Nanobody designs against a bacterial FeS cluster biogenesis domain-containing protein

Target sequence: MNTLTDEYITLTAPAQTKIVELIGQVEEDIQGVRVYATPGGCSGVGFGMTFTDQIDETDSVLECEGFKVVIDSGALAHLQGVEIDYVDRGDGTSVFKFNNVTPVKDESACGGCASASTCG

Starting nanobody, numbered sequentially rather than by an antibody scheme: QVQLVESGGGLVQAGGSLRLSCAASRSTRPFALMGWYRQAPGKQRELVADINIFGTLEYADSVKGRFTIARDNAKNTAYLQMNSLKPEDTAVYYCNAETIRRRGRELWGQGTQVTVSS

Predicted starting complex, target first:
Amino acid sequence: MNTLTDEYITLTAPAQTKIVELIGQVEEDIQGVRVYATPGGCSGVGFGMTFTDQIDETDSVLECEGFKVVIDSGALAHLQGVEIDYVDRGDGTSVFKFNNVTPVKDESACGGCASASTCG
Amino acid sequence: QVQLVESGGGLVQAGGSLRLSCAASRSTRPFALMGWYRQAPGKQRELVADINIFGTLEYADSVKGRFTIARDNAKNTAYLQMNSLKPEDTAVYYCNAETIRRRGRELWGQGTQVTVSS
Repeated sequence: MNTLTDEYITLTAPAQTKIVELIGQVEEDIQGVRVYATPGGCSGVGFGMTFTDQIDETDSVLECEGFKVVIDSGALAHLQGVEIDYVDRGDGTSVFKFNNVTPVKDESACGGCASASTCG
Repeated sequence: QVQLVESGGGLVQAGGSLRLSCAASRSTRPFALMGWYRQAPGKQRELVADINIFGTLEYADSVKGRFTIARDNAKNTAYLQMNSLKPEDTAVYYCNAETIRRRGRELWGQGTQVTVSS
């Protein structure tokens, strides 16, 4: 288990507040949120989030107020400098958004692809 | 006790569309995961699509681009929009929901028949 600082990955105040709210709505005790990489098409990577109460030796952990962000070893390099936000779309709904995502170093296998909002 | 109530199945011609709905039978906390599975005669039940409370999606390869899953957390309801239907989509479609913990509880709907005629 690696402990991260908020210099590696950042959550905005709205994102932190929303995650705490969601954790409180489920029937179960949850320690945090796991962030993992998903296929992002040709040149990008997407991210998924899920609840977690388990932390593996290969995981990286960011301590937040009221919860932990647990990051798979496979996602860690993709998240450097990334900001997780919770934004209004202007129609009264809100979504989690991953800002400042950079392509993986081995992106030569495929050209231009959709943003994180279209992965999944 | 909470049950999943499905609607929207039926008979449709190839190329047509259907929209399935699955709702909790009474008010409850949002599920961590909601999804749809399908089972054709003589085949194993397979995942079609699921969506978690954060909005993270998963689709079976056979339905990507044609099916769209969505959920309304306030109503604890999932929707599956099925477009460009093919005869091989014919199956009983089951709604599924999970909590993250508490005995690993899963809930299943009764299933709704989708039949796609050629």

None of these binders was made or assayed, so every structure and effect on binding is a prediction.

1. The CDR2 mutations p.Ile53Leu and p.Thr56His ranked worse than the starting design. Ile53 had rested against target Leu22 and Phe51, while Thr56 lay on target Gly48 and hydrogen-bonded to the Met49 backbone. An imidazole may fit poorly so close to a strand, but the variant could not be placed reliably and neither mutation was isolated.

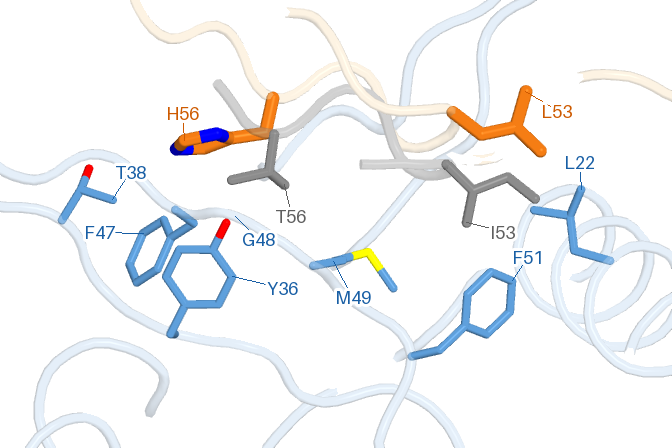
Mutations p.Ile53Leu and p.Thr56His near target Leu22, Gly48, Met49 and Phe51, with old side chains gray, new ones orange and target residues blue. Dashes in these pictures mark polar contacts in a single prediction; a bond that most other predictions lack is treated as absent in the text.

2. Combining p.Ile53Trp and p.Thr56Asn in CDR2 with p.Arg102Ser in CDR3 was predicted to impair binding. Besides altering the same CDR2 contacts, this removed an arginine that had leaned on target Glu28. No dependable pose emerged, so crowding by tryptophan was only one possible cause.

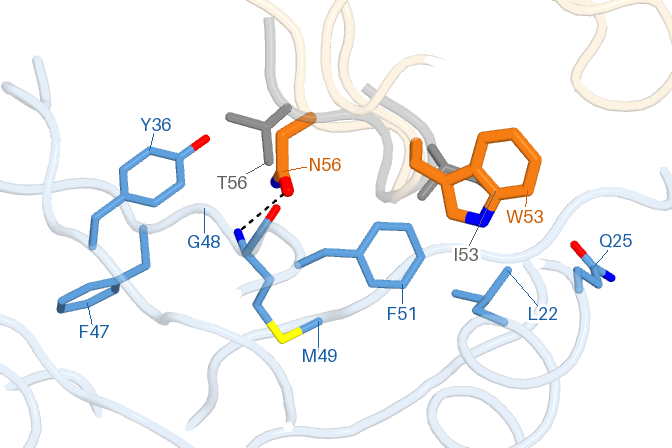
Mutations p.Ile53Trp and p.Thr56Asn beside target Leu22, Gly48, Met49 and Phe51.

3. With p.Ile100Leu in CDR3, the modelled interaction got stronger. Isoleucine had touched target Phe51; in a shifted pose, leucine also reached Gln25 and Val26. Moving the branch point away from the backbone probably suited this largely nonpolar patch. Binder Arg101 gained a salt bridge with target Glu27, and binder Asp72 met target Thr93. This design became the baseline.

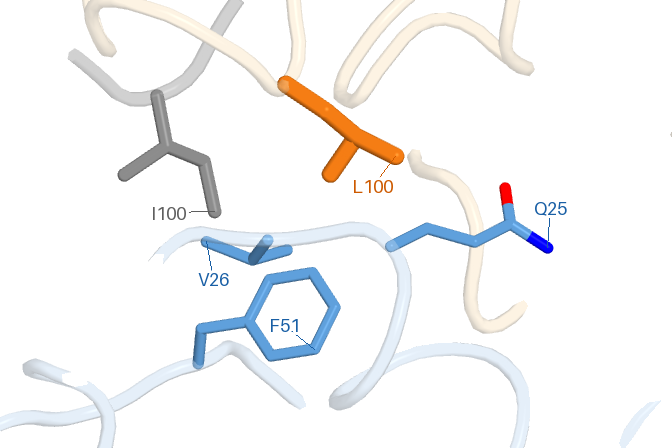
Mutation p.Ile100Leu with target Gln25, Val26 and Phe51, the old binder laid onto the new pose.

4. Together, p.Pro30Leu in CDR1 and p.Ile53Val and p.Phe54Leu in CDR2 ranked better. Pro30 had only grazed target Gln25, whereas leucine packed against it and formed a backbone-to-backbone hydrogen bond. Residue 53 moved from target Leu22 to Val26 and Phe51. Residue 54 gave up target Leu22 and Val33 but kept Met49, Thr50, Phe51 and Phe96. The pose shifted again: Leu100 reached target Thr52, Arg101 swapped its salt bridge from target Glu27 to Asp53, and the Asp72 contact disappeared. All three mutations were carried forward.

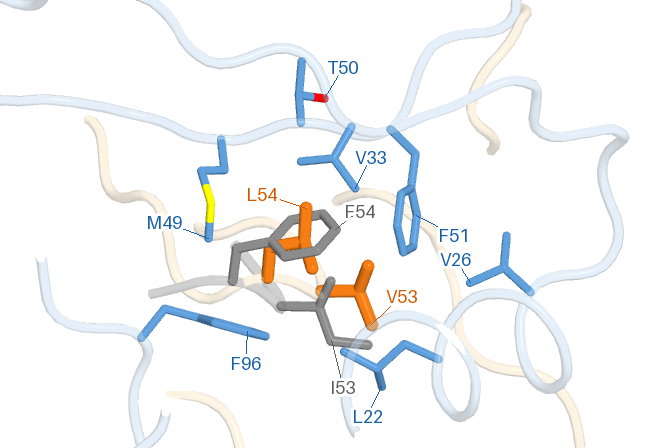
Mutations p.Ile53Val and p.Phe54Leu among target Leu22, Val26, Val33, Met49, Phe51 and Phe96.

5. The CDR1 reversion p.Leu30Pro ranked far worse than the baseline. Proline still touched target Gln25, in a helix, but the backbone hydrogen bond was gone, and binder Val53 lost target Val26. Proline has no amide hydrogen and restricts the loop, either of which could explain the missing bond.

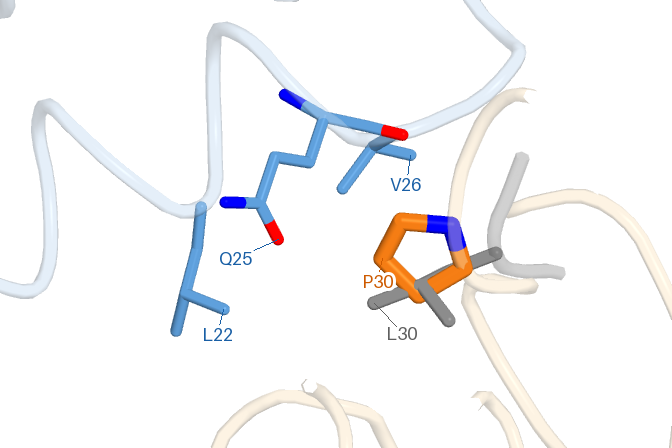
Mutation p.Leu30Pro next to target Leu22, Gln25 and Val26.

6. Reverting CDR2 with p.Leu54Phe weakened the modelled interaction. The ring kept leucine's partners and regained target Leu22 and Val33, while binder Val53 slid from target Val26 to Leu22. Broader contact was therefore no advantage, perhaps because the larger side chain displaced its neighbour.

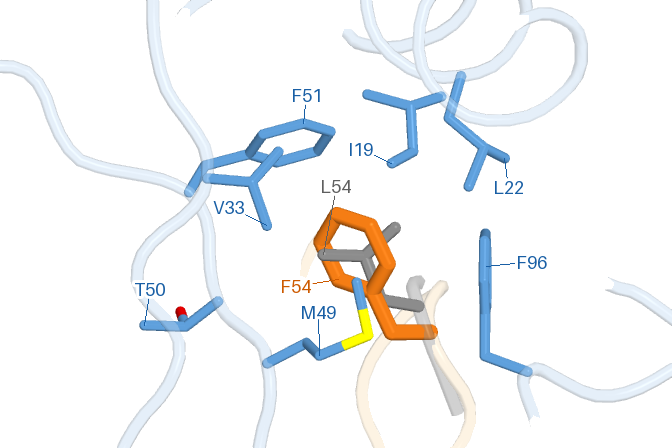
Mutation p.Leu54Phe against target Leu22, Val33, Met49, Phe51 and Phe96.

7. A design with p.Arg29Ser and p.Leu30Phe in CDR1 and p.Leu54Tyr in CDR2 was predicted to impair binding severely. Arg29 had only brushed target Gly24 through Glu27, but both leucines had held firmer contacts. Aromatic rings may have been too bulky in their place, though the pose was too uncertain to tell.

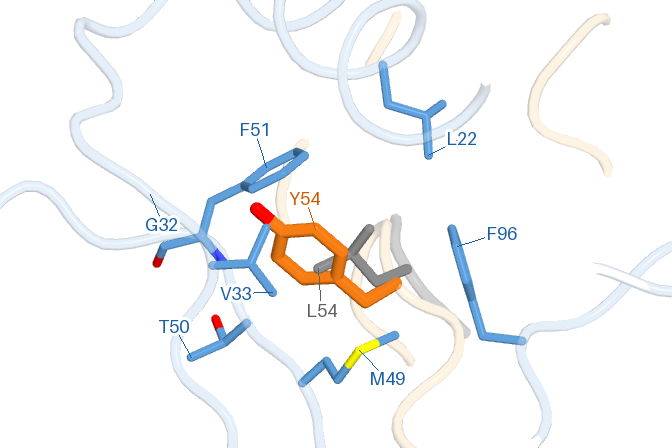
Mutation p.Leu54Tyr near target Val33, Met49, Phe51 and Phe96, the variant laid onto the baseline pose.

8. On its own, p.Asn52Tyr in CDR2 made the modelled interaction much weaker. Asparagine had hydrogen-bonded to the backbone of target Met49; tyrosine instead lay against Thr50, and binder Val53 lost target Val26. A short amide can satisfy an exposed strand backbone at close range, which the long phenol apparently could not.

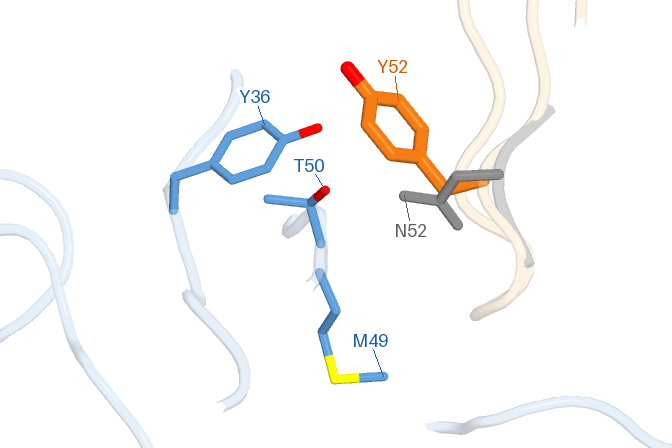
Mutation p.Asn52Tyr beside target Tyr36, Met49 and Thr50.

9. Pairing p.Leu30Pro in CDR1 with p.Glu98Arg in CDR3 ranked far worse. The backbone bond to target Gln25 and the Val53 contact with target Val26 vanished again, although binder Arg29 settled onto Gln25. Residue 98 had no lasting target contact in either form. Given design 5, proline alone could account for the drop.

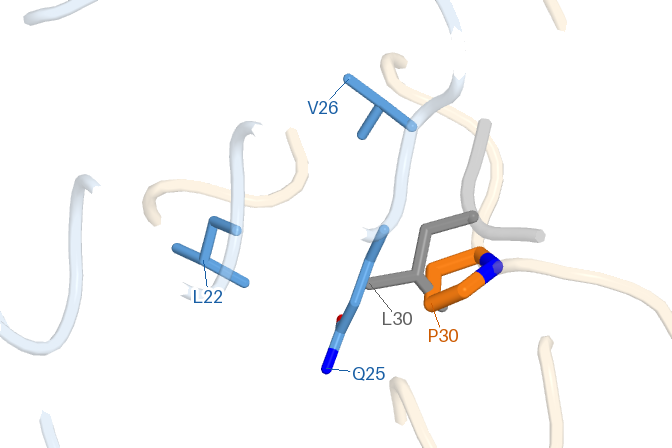
Mutation p.Leu30Pro with target Leu22, Gln25 and Val26.

10. The mutations p.Val53Glu and p.Leu54His in CDR2, with p.Leu100Pro in CDR3, were predicted to impair binding greatly. All three original side chains had packed on target Phe51. Leu100 had also touched target Glu28, Ile30 and Thr52, with its backbone hydrogen-bonded to Glu28. No credible pose was found; polar groups on a greasy surface and proline's missing amide hydrogen were both plausible causes.

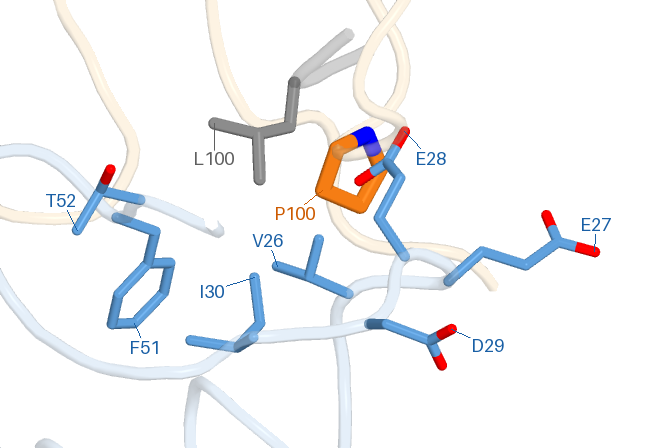
Mutation p.Leu100Pro near target Glu28, Ile30, Phe51 and Thr52, the variant laid onto the baseline pose.

11. With p.Leu54Lys in CDR2 and p.Thr99Gly in CDR3, the design ranked far worse and had no reliable placement. Lysine brought a charge to the position facing target Met49, Phe51 and Phe96, where burial would probably be costly. Glycine removed a side chain that had rested on target Glu28 and may have loosened the loop.

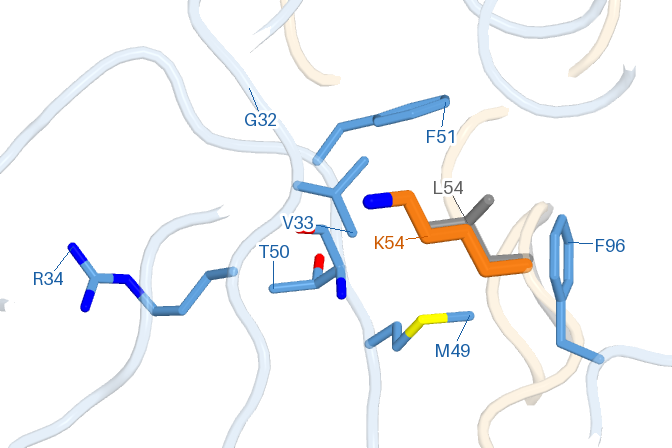
Mutation p.Leu54Lys near target Met49, Phe51 and Phe96, the variant laid onto the baseline pose.

12. Introducing p.Ala32His in CDR1 and p.Glu98Arg in CDR3 was predicted to improve binding. Alanine had made no stable contact, but histidine hydrogen-bonded to target Thr50 and packed on Thr50 and Phe51. Arg98 remained out of steady contact, though its charge might have complemented the acidic target. The Arg101 backbone gained a hydrogen bond to target Glu28, and Arg105 a salt bridge with target Glu27. The individual contributions were unresolved, and both mutations entered the baseline.

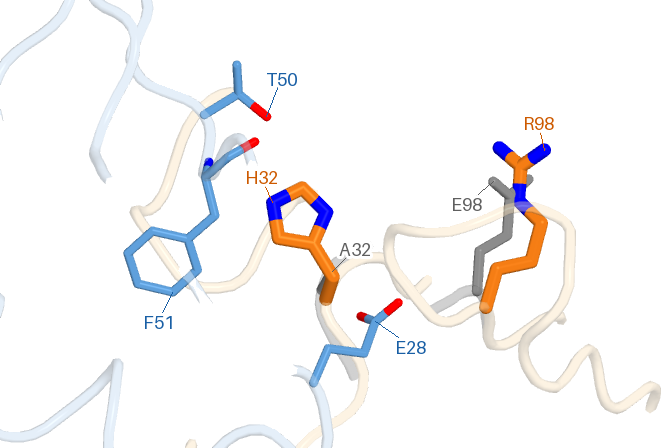
Mutations p.Ala32His and p.Glu98Arg with target Glu28, Thr50 and Phe51.

13. The modelled interaction became far weaker with p.Thr28Pro in CDR1 and p.Asn52Pro in CDR2. Thr28 had only skimmed target Gln25, and neither proline held a contact. The bonds from both Asn52 and Thr56 to the target Met49 backbone were lost, as was that from His32 to target Thr50. New contacts, including Arg29 on target Val26 and a Leu30 backbone bond to target Glu27, evidently did not compensate for loosening the hold on the strand.

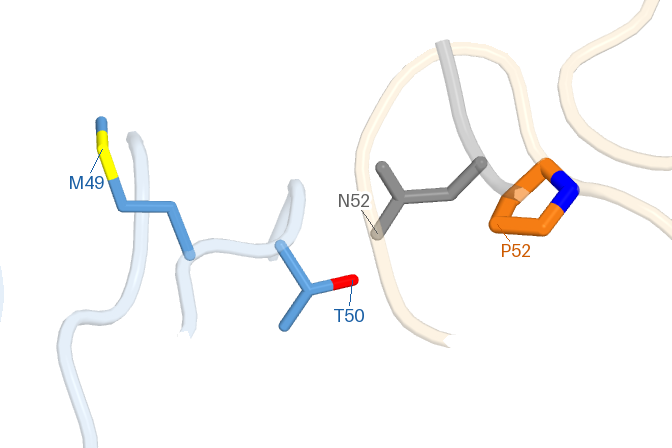
Mutation p.Asn52Pro beside target Met49 and Thr50.

14. The single CDR2 mutation p.Val53Gly ranked far worse. Valine had sat against target Val26 and Phe51, whereas glycine scarcely reached Leu22 and Phe51. Binder Leu54 and Leu100 picked up target Val33 and Ile30, respectively, but Thr99, the Leu100 backbone and Arg105 lost their contacts with target Glu28 or Glu27. The small hydrophobic side chain seemed to help seat the wider interface.

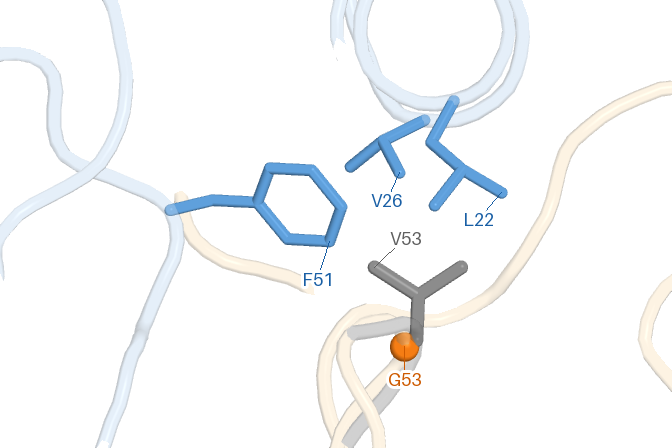
Mutation p.Val53Gly with target Leu22, Val26 and Phe51.

15. Combining p.Leu30Tyr in CDR1 with p.Asn52Met and p.Val53Tyr in CDR2 was predicted to impair binding sharply. Methionine could not supply asparagine's side-chain bond to target Met49, and the tyrosines added bulk where aliphatic residues had met target Gln25, Val26 and Phe51. Without a trustworthy pose, these effects could not be separated.

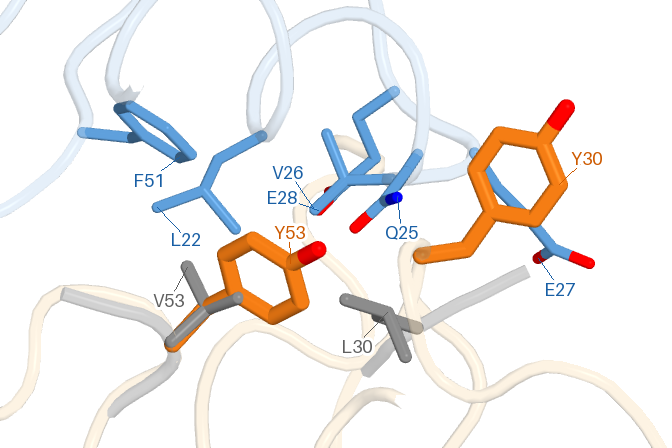
Mutations p.Leu30Tyr and p.Val53Tyr near target Gln25, Val26 and Phe51, the variant laid onto the baseline pose.

16. The pair p.Arg29Leu in CDR1 and p.Arg101Gly in CDR3 ranked far worse, with no settled pose. In the baseline, Arg29 hydrogen-bonded to the backbone of target Gly24 and Val26 and lay on Glu27, while Arg101 engaged target Glu28 and formed a salt bridge with Asp53. Removing positive charge opposite these acidic loops may have been costly.

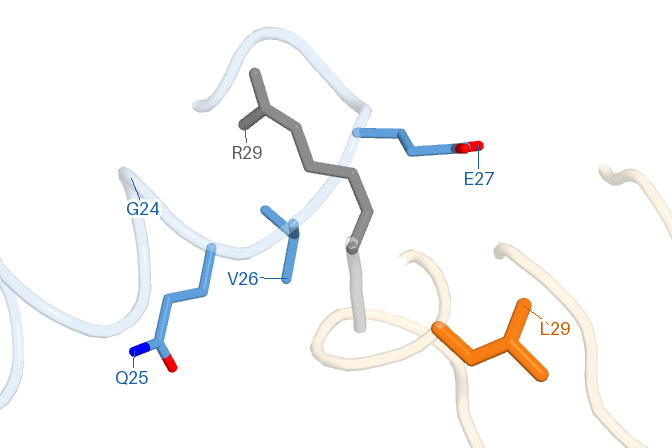
Mutation p.Arg29Leu near target Gly24, Val26 and Glu27, the variant laid onto the baseline pose.

17. With p.Arg29Asn in CDR1, p.Leu54Phe in CDR2 and p.Thr99Leu in CDR3, the modelled interaction got much weaker. Asn29 hydrogen-bonded to target Glu27 in place of arginine's backbone partners, Leu99 stayed on target Glu28, and Phe54 again reached target Leu22 and Val33. Leu100 traded target Thr52 for Glu28. Arg101 lost its Glu28 hydrogen bond, and Arg103 took over its salt bridge with target Asp53. Phe54 had been unfavorable alone, but this CDR3 rearrangement may have added to the loss.

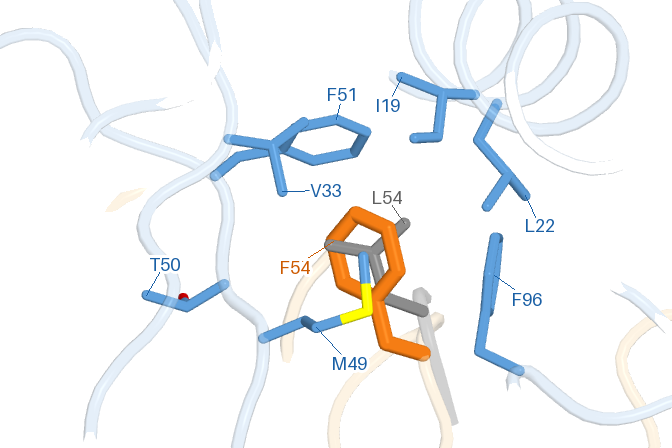
Mutation p.Leu54Phe among target Leu22, Val33, Met49, Phe51 and Phe96.

18. The CDR1 mutation p.Arg29Tyr left predicted binding essentially unchanged, and the baseline was kept. Tyrosine still lay on target Glu27, but the bonds to the target Gly24 and Val26 backbone were lost, along with the salt bridge from Arg105 to Glu27. Those interactions thus appeared dispensable, which made Arg101 the likelier, though unproven, source of the drop in design 16.

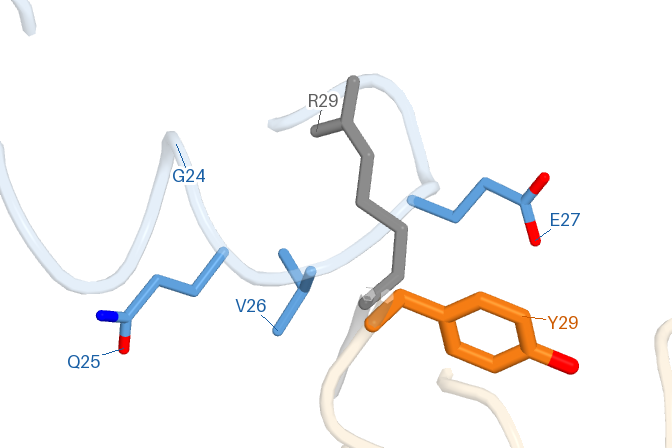
Mutation p.Arg29Tyr beside target Gly24, Gln25, Val26 and Glu27.

Design 12 was the best overall, carrying p.Pro30Leu, p.Ala32His, p.Ile53Val, p.Phe54Leu, p.Glu98Arg and p.Ile100Leu. It ranked far better than the starting design, with moderate confidence in its predicted interface.

Final sequence: QVQLVESGGGLVQAGGSLRLSCAASRSTRLFHLMGWYRQAPGKQRELVADINVLGTLEYADSVKGRFTIARDNAKNTAYLQMNSLKPEDTAVYYCNARTLRRRGRELWGQGTQVTVSS

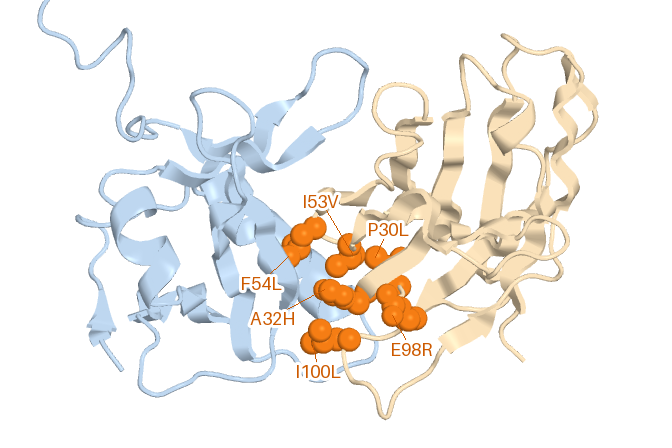
The final complex, with the target pale blue, the binder pale orange and side chains that differ from the start as orange spheres.

The predictions favored covering the hydrophobic surface around target Phe51 with modest aliphatic side chains: Val53 toward target Val26, Leu54 toward target Met49 and Phe96, and Leu100 toward target Thr52. Along the target strand, they favored compact hydrogen bonders, with Asn52 and Thr56 at the Met49 backbone. At binder position 30 they preferred leucine, whose backbone paired with target Gln25. His32 at target Thr50 and Arg98 were supported only as a pair. Arg101 appeared to suit target Glu28 and Asp53, whereas position 29 accepted either arginine or tyrosine.

The clearest changes to avoid, each predicted to impair binding on its own, were proline at binder position 30, tyrosine at 52, glycine at 53 and phenylalanine at 54. Charged residues at 53 or 54, aromatics at 30 or 53, and replacements for Thr56 also ranked worse, but only in combinations, so the evidence against them was weaker.